Side-chain replacements in a nanobody against a TnsA endonuclease domain protein

The target was a TnsA endonuclease N-terminal domain-containing protein from Paenibacillaceae.

Target sequence: MDWNNKTWEFEDEAYSPKRKFNNKGSQWHPHIIGSFYSFRNSKVVEFESLNERLFYYFLELERDVVRYFVQPIQVPILTDKKEWFHIPDVLVFRQGSQPALIQIK

Starting nanobody, numbered sequentially along the chain: QVQLVESGGGLVQPGGSLRLSCAASGFDMDDSYMNWVRQPPGKGLEWVSGILGRTGLTTYADSVEGRFTIIRDNDKKMVYLQMTSLKTEDTAVYYCARYDLRNTGGELDHEGQGTQVTVSS

In silico complex, binder last:
């Protein structure tokens, strides 16, 4: 897998960070606690916990990581008019490897 | 027009195996996150497994990991759920569902009647 010669236009749109609205709604993102500039992604990346911040920092230090996408997919699961969401935490593209969907623990 | 048709359900004994099929049309599976969800008797929907279009990456609920395998065949426009080591707790109506990666609205398309899986001795 050679990710260094890839264009990312589809992935940048499809895997943009999903909004953190809960069912109660918010005019702002109450779960975002900070952000930093990601060199792998050439953009600002937001985080909602110190565990996420630490995980993203390790991704920035991994030599093989080409790109990663935080909160890439928000799958609604409707249960008798309740909304429940399945959201993988990170999608990672490592040079020479298949991509990975990761749950931060 | 998106269409999803589930089949392959049936009655099996605990420990048995079953393969569900989802015939998909009206969209490009490379642009989709295809999912299996299930509804056990008297309960709400429960996410089971997914397969990400462009990458082929698979995801599983903890309750089925190691027992179920999601498979996609783009040429035949099919998604399968290979189930092994079935338990009575796996009894449910199983639905195939599509999340459109190109649609930023993020809606999960669910059009089929589902297919009944009953695990009983």

However plausible they look, all structures and binding effects described here were computed rather than measured.

Step 1 made two replacements in the nanobody, D to A at position 31 and R to M at position 54, and the modelled interface deteriorated sharply. Binder R54 had rested against target F10, which binder D31 only grazed. The variant could not be placed reliably on the target, so neither replacement could be singled out, and the starting design remained the running best.

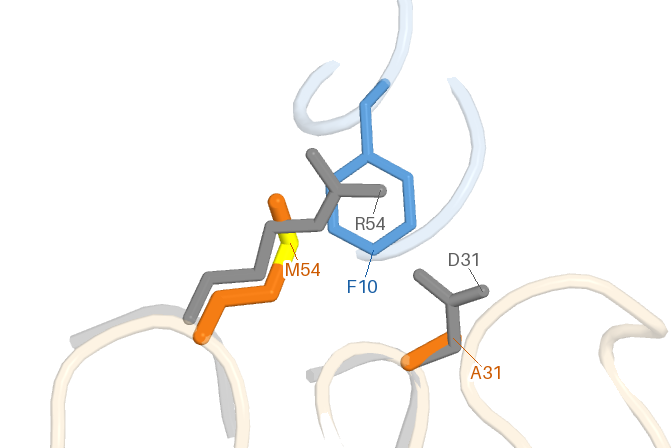
R to M at position 54 and D to A at position 31, overlaid on the earlier pose near target F10, with old side chains gray, new ones orange and target residues blue. Each close-up shows one of several predicted models, with close polar atoms joined by dashes; the text counts only contacts that most of the models share.

Step 2 combined T to S at position 55, G to Q at position 56 and L to S at position 57, and was predicted to stabilize the complex. Binder L57 had lain across target P99, A100 and L101. The smaller serine still met target L101 and added a hydrogen bond to the backbone of P99, suggesting that this edge of the site suited a small polar group. Binder S55 kept target P99 but lost F93, while binder Q56 brushed target Q98. All three replacements were carried forward.

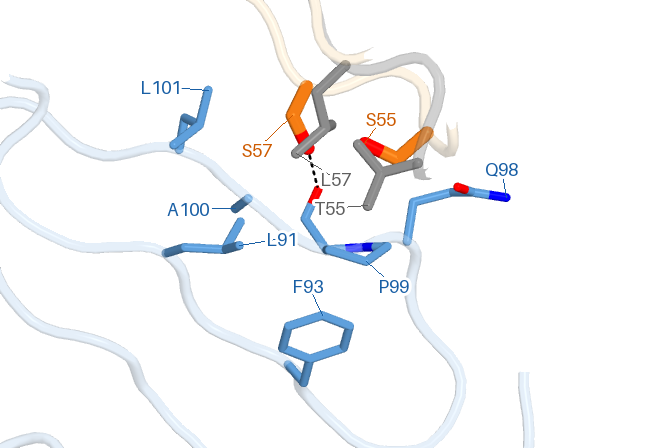
L to S at position 57 and T to S at position 55, with target F93, P99, A100 and L101.

In step 3, Y to S at position 99 and R to Y at position 102 were strongly disfavored by the calculation. Binder Y99 had covered target I73 through P76, and binder R102 had leaned on target F10. No dependable binding geometry emerged. Serine may have been too small for that largely nonpolar stretch, although it was not tested alone.

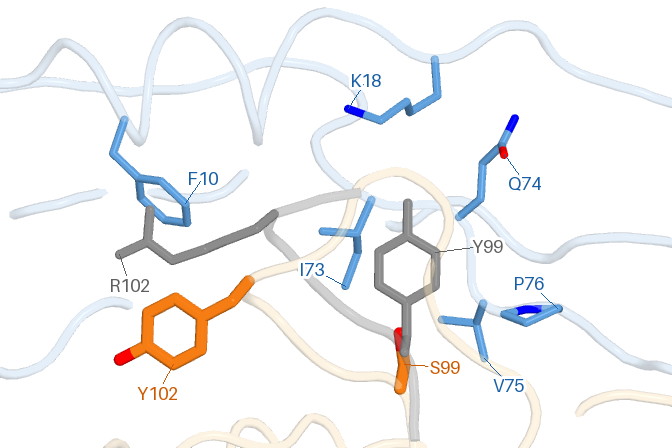
Y to S at position 99 and R to Y at position 102, with target F10 and I73 through P76.

Step 4 introduced D to Y at position 31, S to K at position 55 and S to L at position 57, a set predicted to be highly deleterious. Leucine could not supply the side-chain hydrogen bond from binder S57 to target P99, and the other replacements added bulk beside target F10 and P99. The variant's placement was too uncertain to show which mattered.

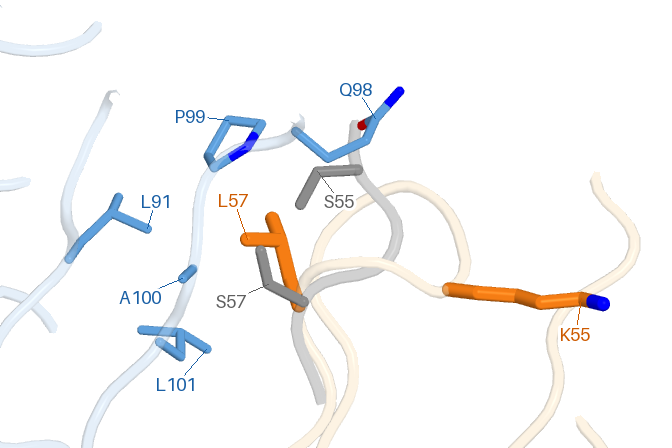
S to L at position 57 and S to K at position 55, overlaid on the earlier pose near target P99 and L101.

With Y to L at position 99 and T to Q at position 104, step 5 improved the modelled interface. Binder T104 had only skimmed target E13 and K18. The longer glutamine lay against K18 and hydrogen bonded to the target backbone at A14 and Q74, bridging two segments far apart in sequence. Binder L99 touched target I73 through P76 more lightly than tyrosine had. The new hydrogen bonds offered the more obvious explanation, but the replacements were not separated, and both entered the running best.

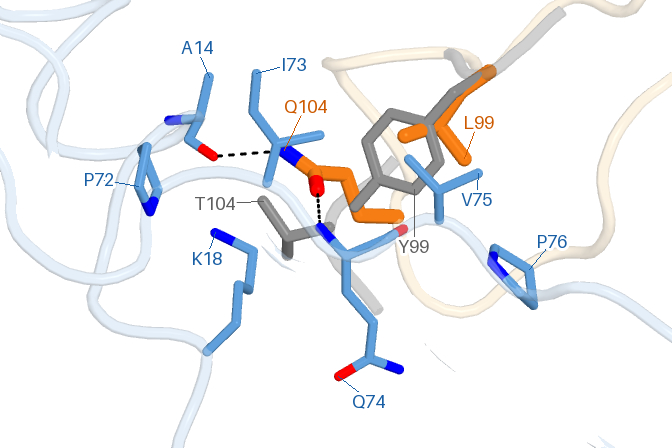
Y to L at position 99 and T to Q at position 104, with target A14, K18 and I73 through P76.

Step 6 paired Q to P at position 104 with L to F at position 108, and the variant was expected to be a much weaker binder. Proline had no side-chain amide to bond with target A14 and Q74, and phenylalanine put a rigid ring where binder L108 had met target V75 and P76. The model found no convincing arrangement of the complex.

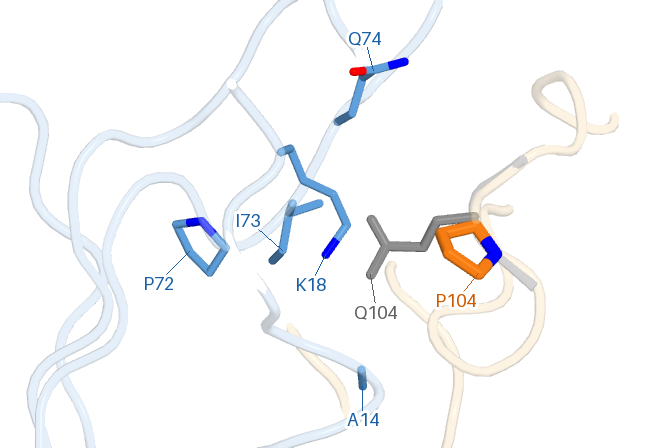
Q to P at position 104, overlaid on the earlier pose near target A14, K18 and Q74.

Step 7 brought Y to F at position 33, Q to G at position 56 and R to L at position 102, and was predicted to destabilize the complex. Without its hydroxyl, the ring at binder position 33 kept target I73 and V75 but lost target L101. Binder G56 retained a backbone hydrogen bond to target Q98 but lacked the packing that glutamine provided in the running best. Binder L102 reached target E13 and A14 as well as F10, which apparently did not make up for the losses.

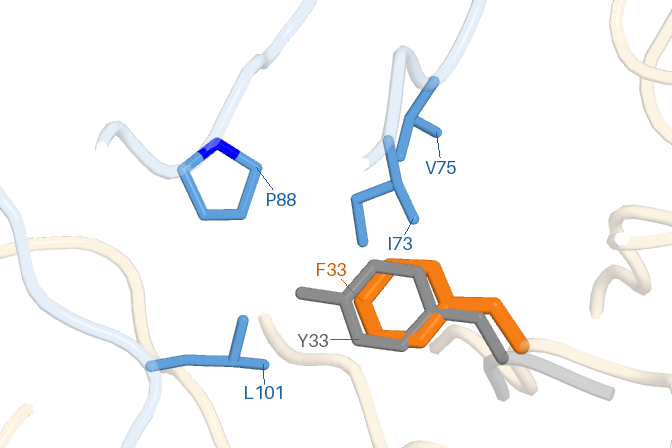
Y to F at position 33, with target I73, V75, P88 and L101.

Step 8 tried D to W at position 31 and L to V at position 101, and the calculation heavily disfavored the pair. Binder L101 had nestled among target F10, Y15 and I73, a hydrophobic cluster that a shorter valine might struggle to span. Tryptophan also added considerable bulk near target F10. With no trustworthy pose, either explanation remained possible.

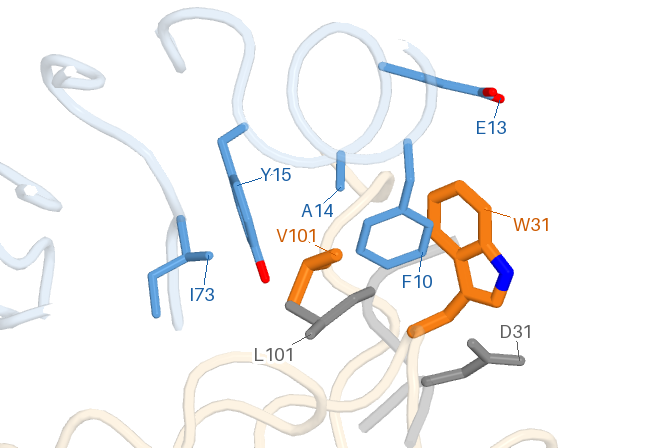
L to V at position 101 and D to W at position 31, with target F10, Y15 and I73.

After R to L at position 102, Q to P at position 104 and G to R at position 105 in step 9, the modelled interface deteriorated greatly. Binder L102 still met target F10, but neither P104 nor R105 held a lasting contact with the target, and binder L101 lost F10. Removing the glutamine bridge between target A14 and Q74 was a likely contributor, consistent with step 6.

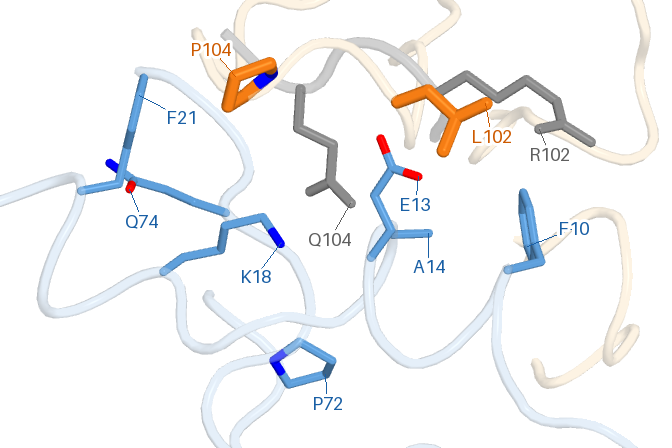
Q to P at position 104 and R to L at position 102, with target F10, A14, K18 and Q74.

Step 10, R to Y at position 54 with L to I at position 108, was predicted to be severely deleterious. The old residues had contacted target F10 and the target's V75 and P76, respectively. An aromatic neighbor for F10 and an isomer of leucine both seemed chemically reasonable, yet the variant had no reliable pose, leaving no new contacts to explain the result.

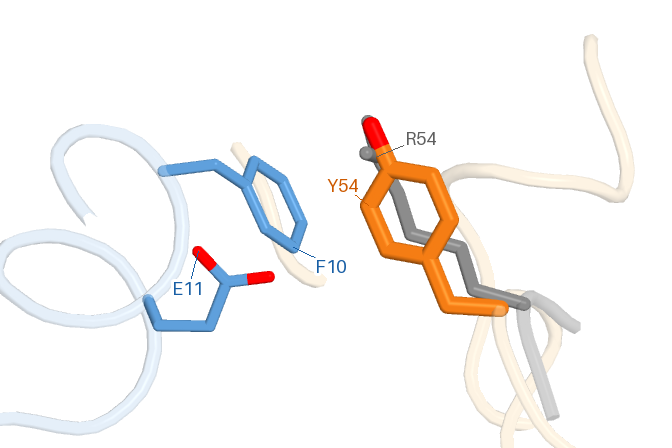
R to Y at position 54, overlaid on the earlier pose near target F10 and E11.

Step 11 combined S to P at position 57, L to Y at position 99 and L to F at position 108, giving what was expected to be a far weaker binder. Binder Y99 hydrogen bonded to the backbone of target Q74, and binder F108 extended to target I77. However, binder P57 lacked serine's hydrogen bond to target P99, and binder Q56 let go of target Q98. The losses in that loop may have outweighed the aromatic side chains' gains.

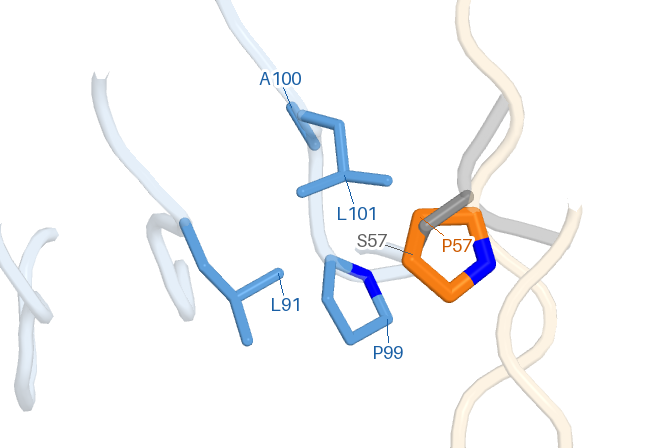
S to P at position 57, with target L91, P99, A100 and L101.

In step 12, R to M at position 54 and L to M at position 108 were predicted to destabilize the complex substantially. Binder M108 preserved the contacts with target V75 and P76, but binder M54 left target F10 and only grazed Q98. Binder L101 also lost target F10, and binder Q56 lost target Q98. Together with steps 1 and 10, this suggested that arginine at position 54 helped seat the nanobody against F10.

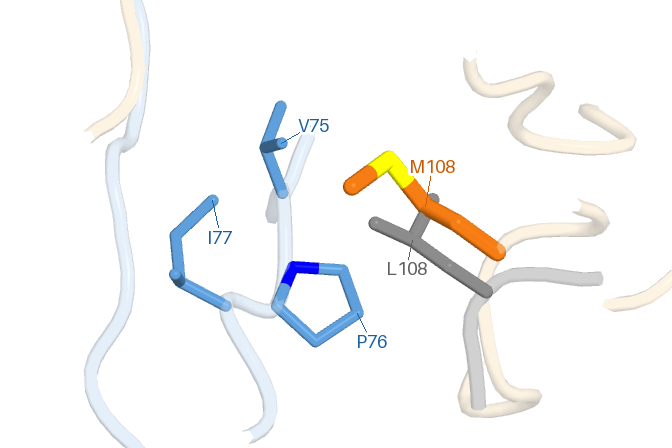
L to M at position 108, with target V75, P76 and I77.

Step 13 made the replacements Q to G at position 56 and S to A at position 57, and the modelled interface deteriorated markedly. Binder A57 sat against target P99, A100 and L101, while binder G56 made no persistent contact. Both hydrogen bonds to target Q98 and P99 were gone, and nonpolar contact appeared to be a poor substitute.

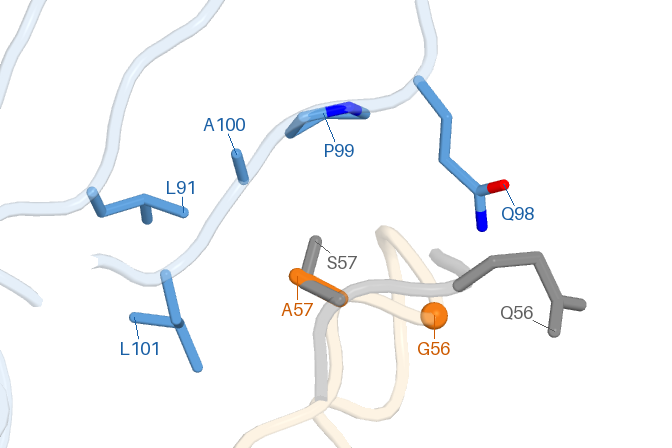
S to A at position 57 and Q to G at position 56, with target Q98 through L101.

Y to L at position 33 and S to R at position 55, tried in step 14, were strongly disfavored by the calculation. Binder Y33 had spanned target I73, V75 and L101, and binder S55 had fitted against target P99. Leucine may have lacked the ring's reach, or arginine may have crowded the loop, but the complex was too poorly defined to tell.

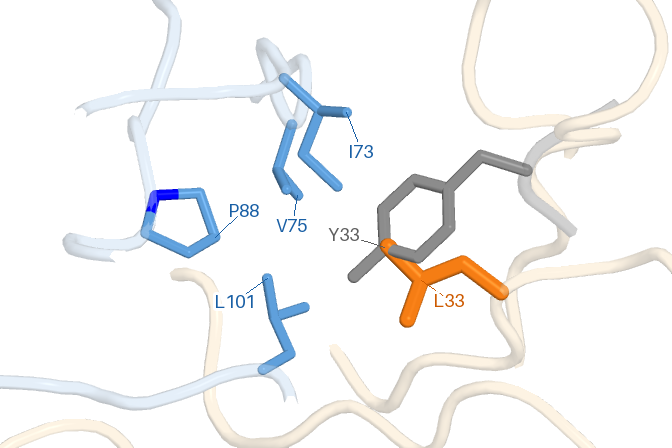
Y to L at position 33, with target I73, V75, P88 and L101.

Step 15 joined S to T at position 55, L to Y at position 99 and L to F at position 108, and was predicted to be very deleterious. The new residues met much the same target partners as the old, so their own contacts explained little. Elsewhere, binder Y33 lost target L101, binder W47 lost target I77 and binder Q56 lost its hydrogen bond to target Q98, hinting that added bulk had shifted the fit.

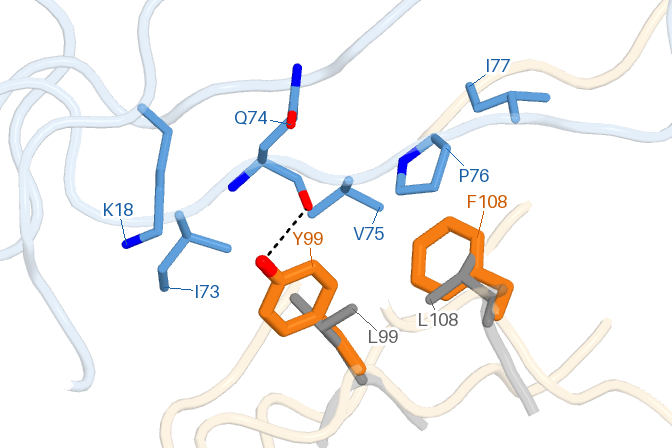
L to Y at position 99 and L to F at position 108, with target I73 through I77.

Step 16 introduced S to I at position 57, T to V at position 59 and L to W at position 108, and the variant was expected to be a much weaker binder. It removed hydroxyls from binder S57, which had bonded to target P99, and binder T59, which had rested on target P88 and L101. It also put a large ring at the position facing target V75 and P76. No credible pose was found to distinguish these effects.

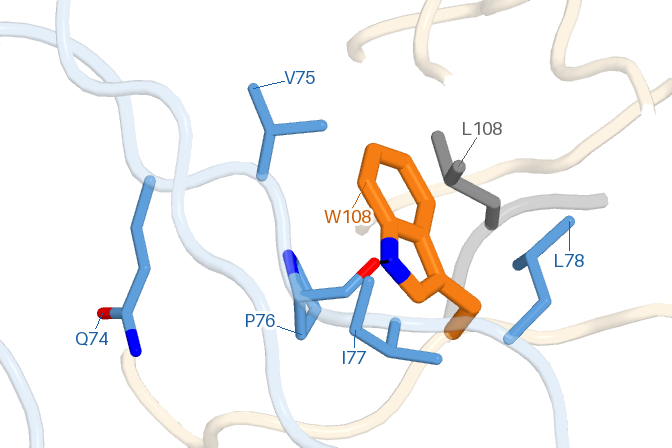
L to W at position 108, overlaid on the earlier pose near target V75, P76 and I77.

The best design overall came from step 5. It carried T to S at position 55, G to Q at position 56, L to S at position 57, Y to L at position 99 and T to Q at position 104. It was expected to be a far stronger binder than the start, although its interface was predicted with only moderate confidence.

Final sequence: QVQLVESGGGLVQPGGSLRLSCAASGFDMDDSYMNWVRQPPGKGLEWVSGILGRSQSTTYADSVEGRFTIIRDNDKKMVYLQMTSLKTEDTAVYYCARLDLRNQGGELDHEGQGTQVTVSS

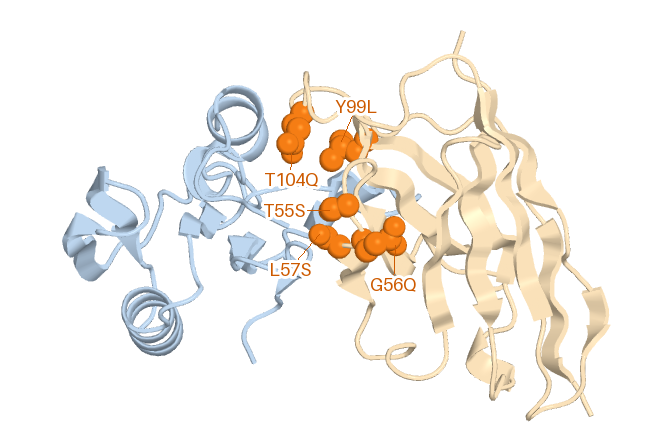
The final complex, with the target pale blue, the binder pale orange and side chains that differ from the start as orange spheres.

The predictions favored a binder that combined hydrophobic packing with hydrogen bonds to the target backbone. Binder Y33 laid a ring across target I73, V75 and L101, the binder's own L101 met target F10, Y15 and I73, and binder L108 covered target V75 and P76. The long side chains of binder R54 and R102 rested on target F10. Along target Q98 and P99, the favored binder loop had small serines at positions 55 and 57 around a glutamine, while binder Q104 had the length and amide to bridge target A14 and Q74. Binder W47 against target I77 and H86, and salt bridges from binder D62 and E65 to target K105, also featured but were never varied.

The predictions disfavored variants with nonpolar residues at binder position 57, glycine at 56, proline at 104, long basic residues at 55, smaller residues at 33 or 101, or any tested alternative to R54, R102 or L108. Because every step changed several residues, these preferences remained inferences. The recurring pattern was that extra packing did not appear to compensate for lost hydrogen bonds to the target backbone.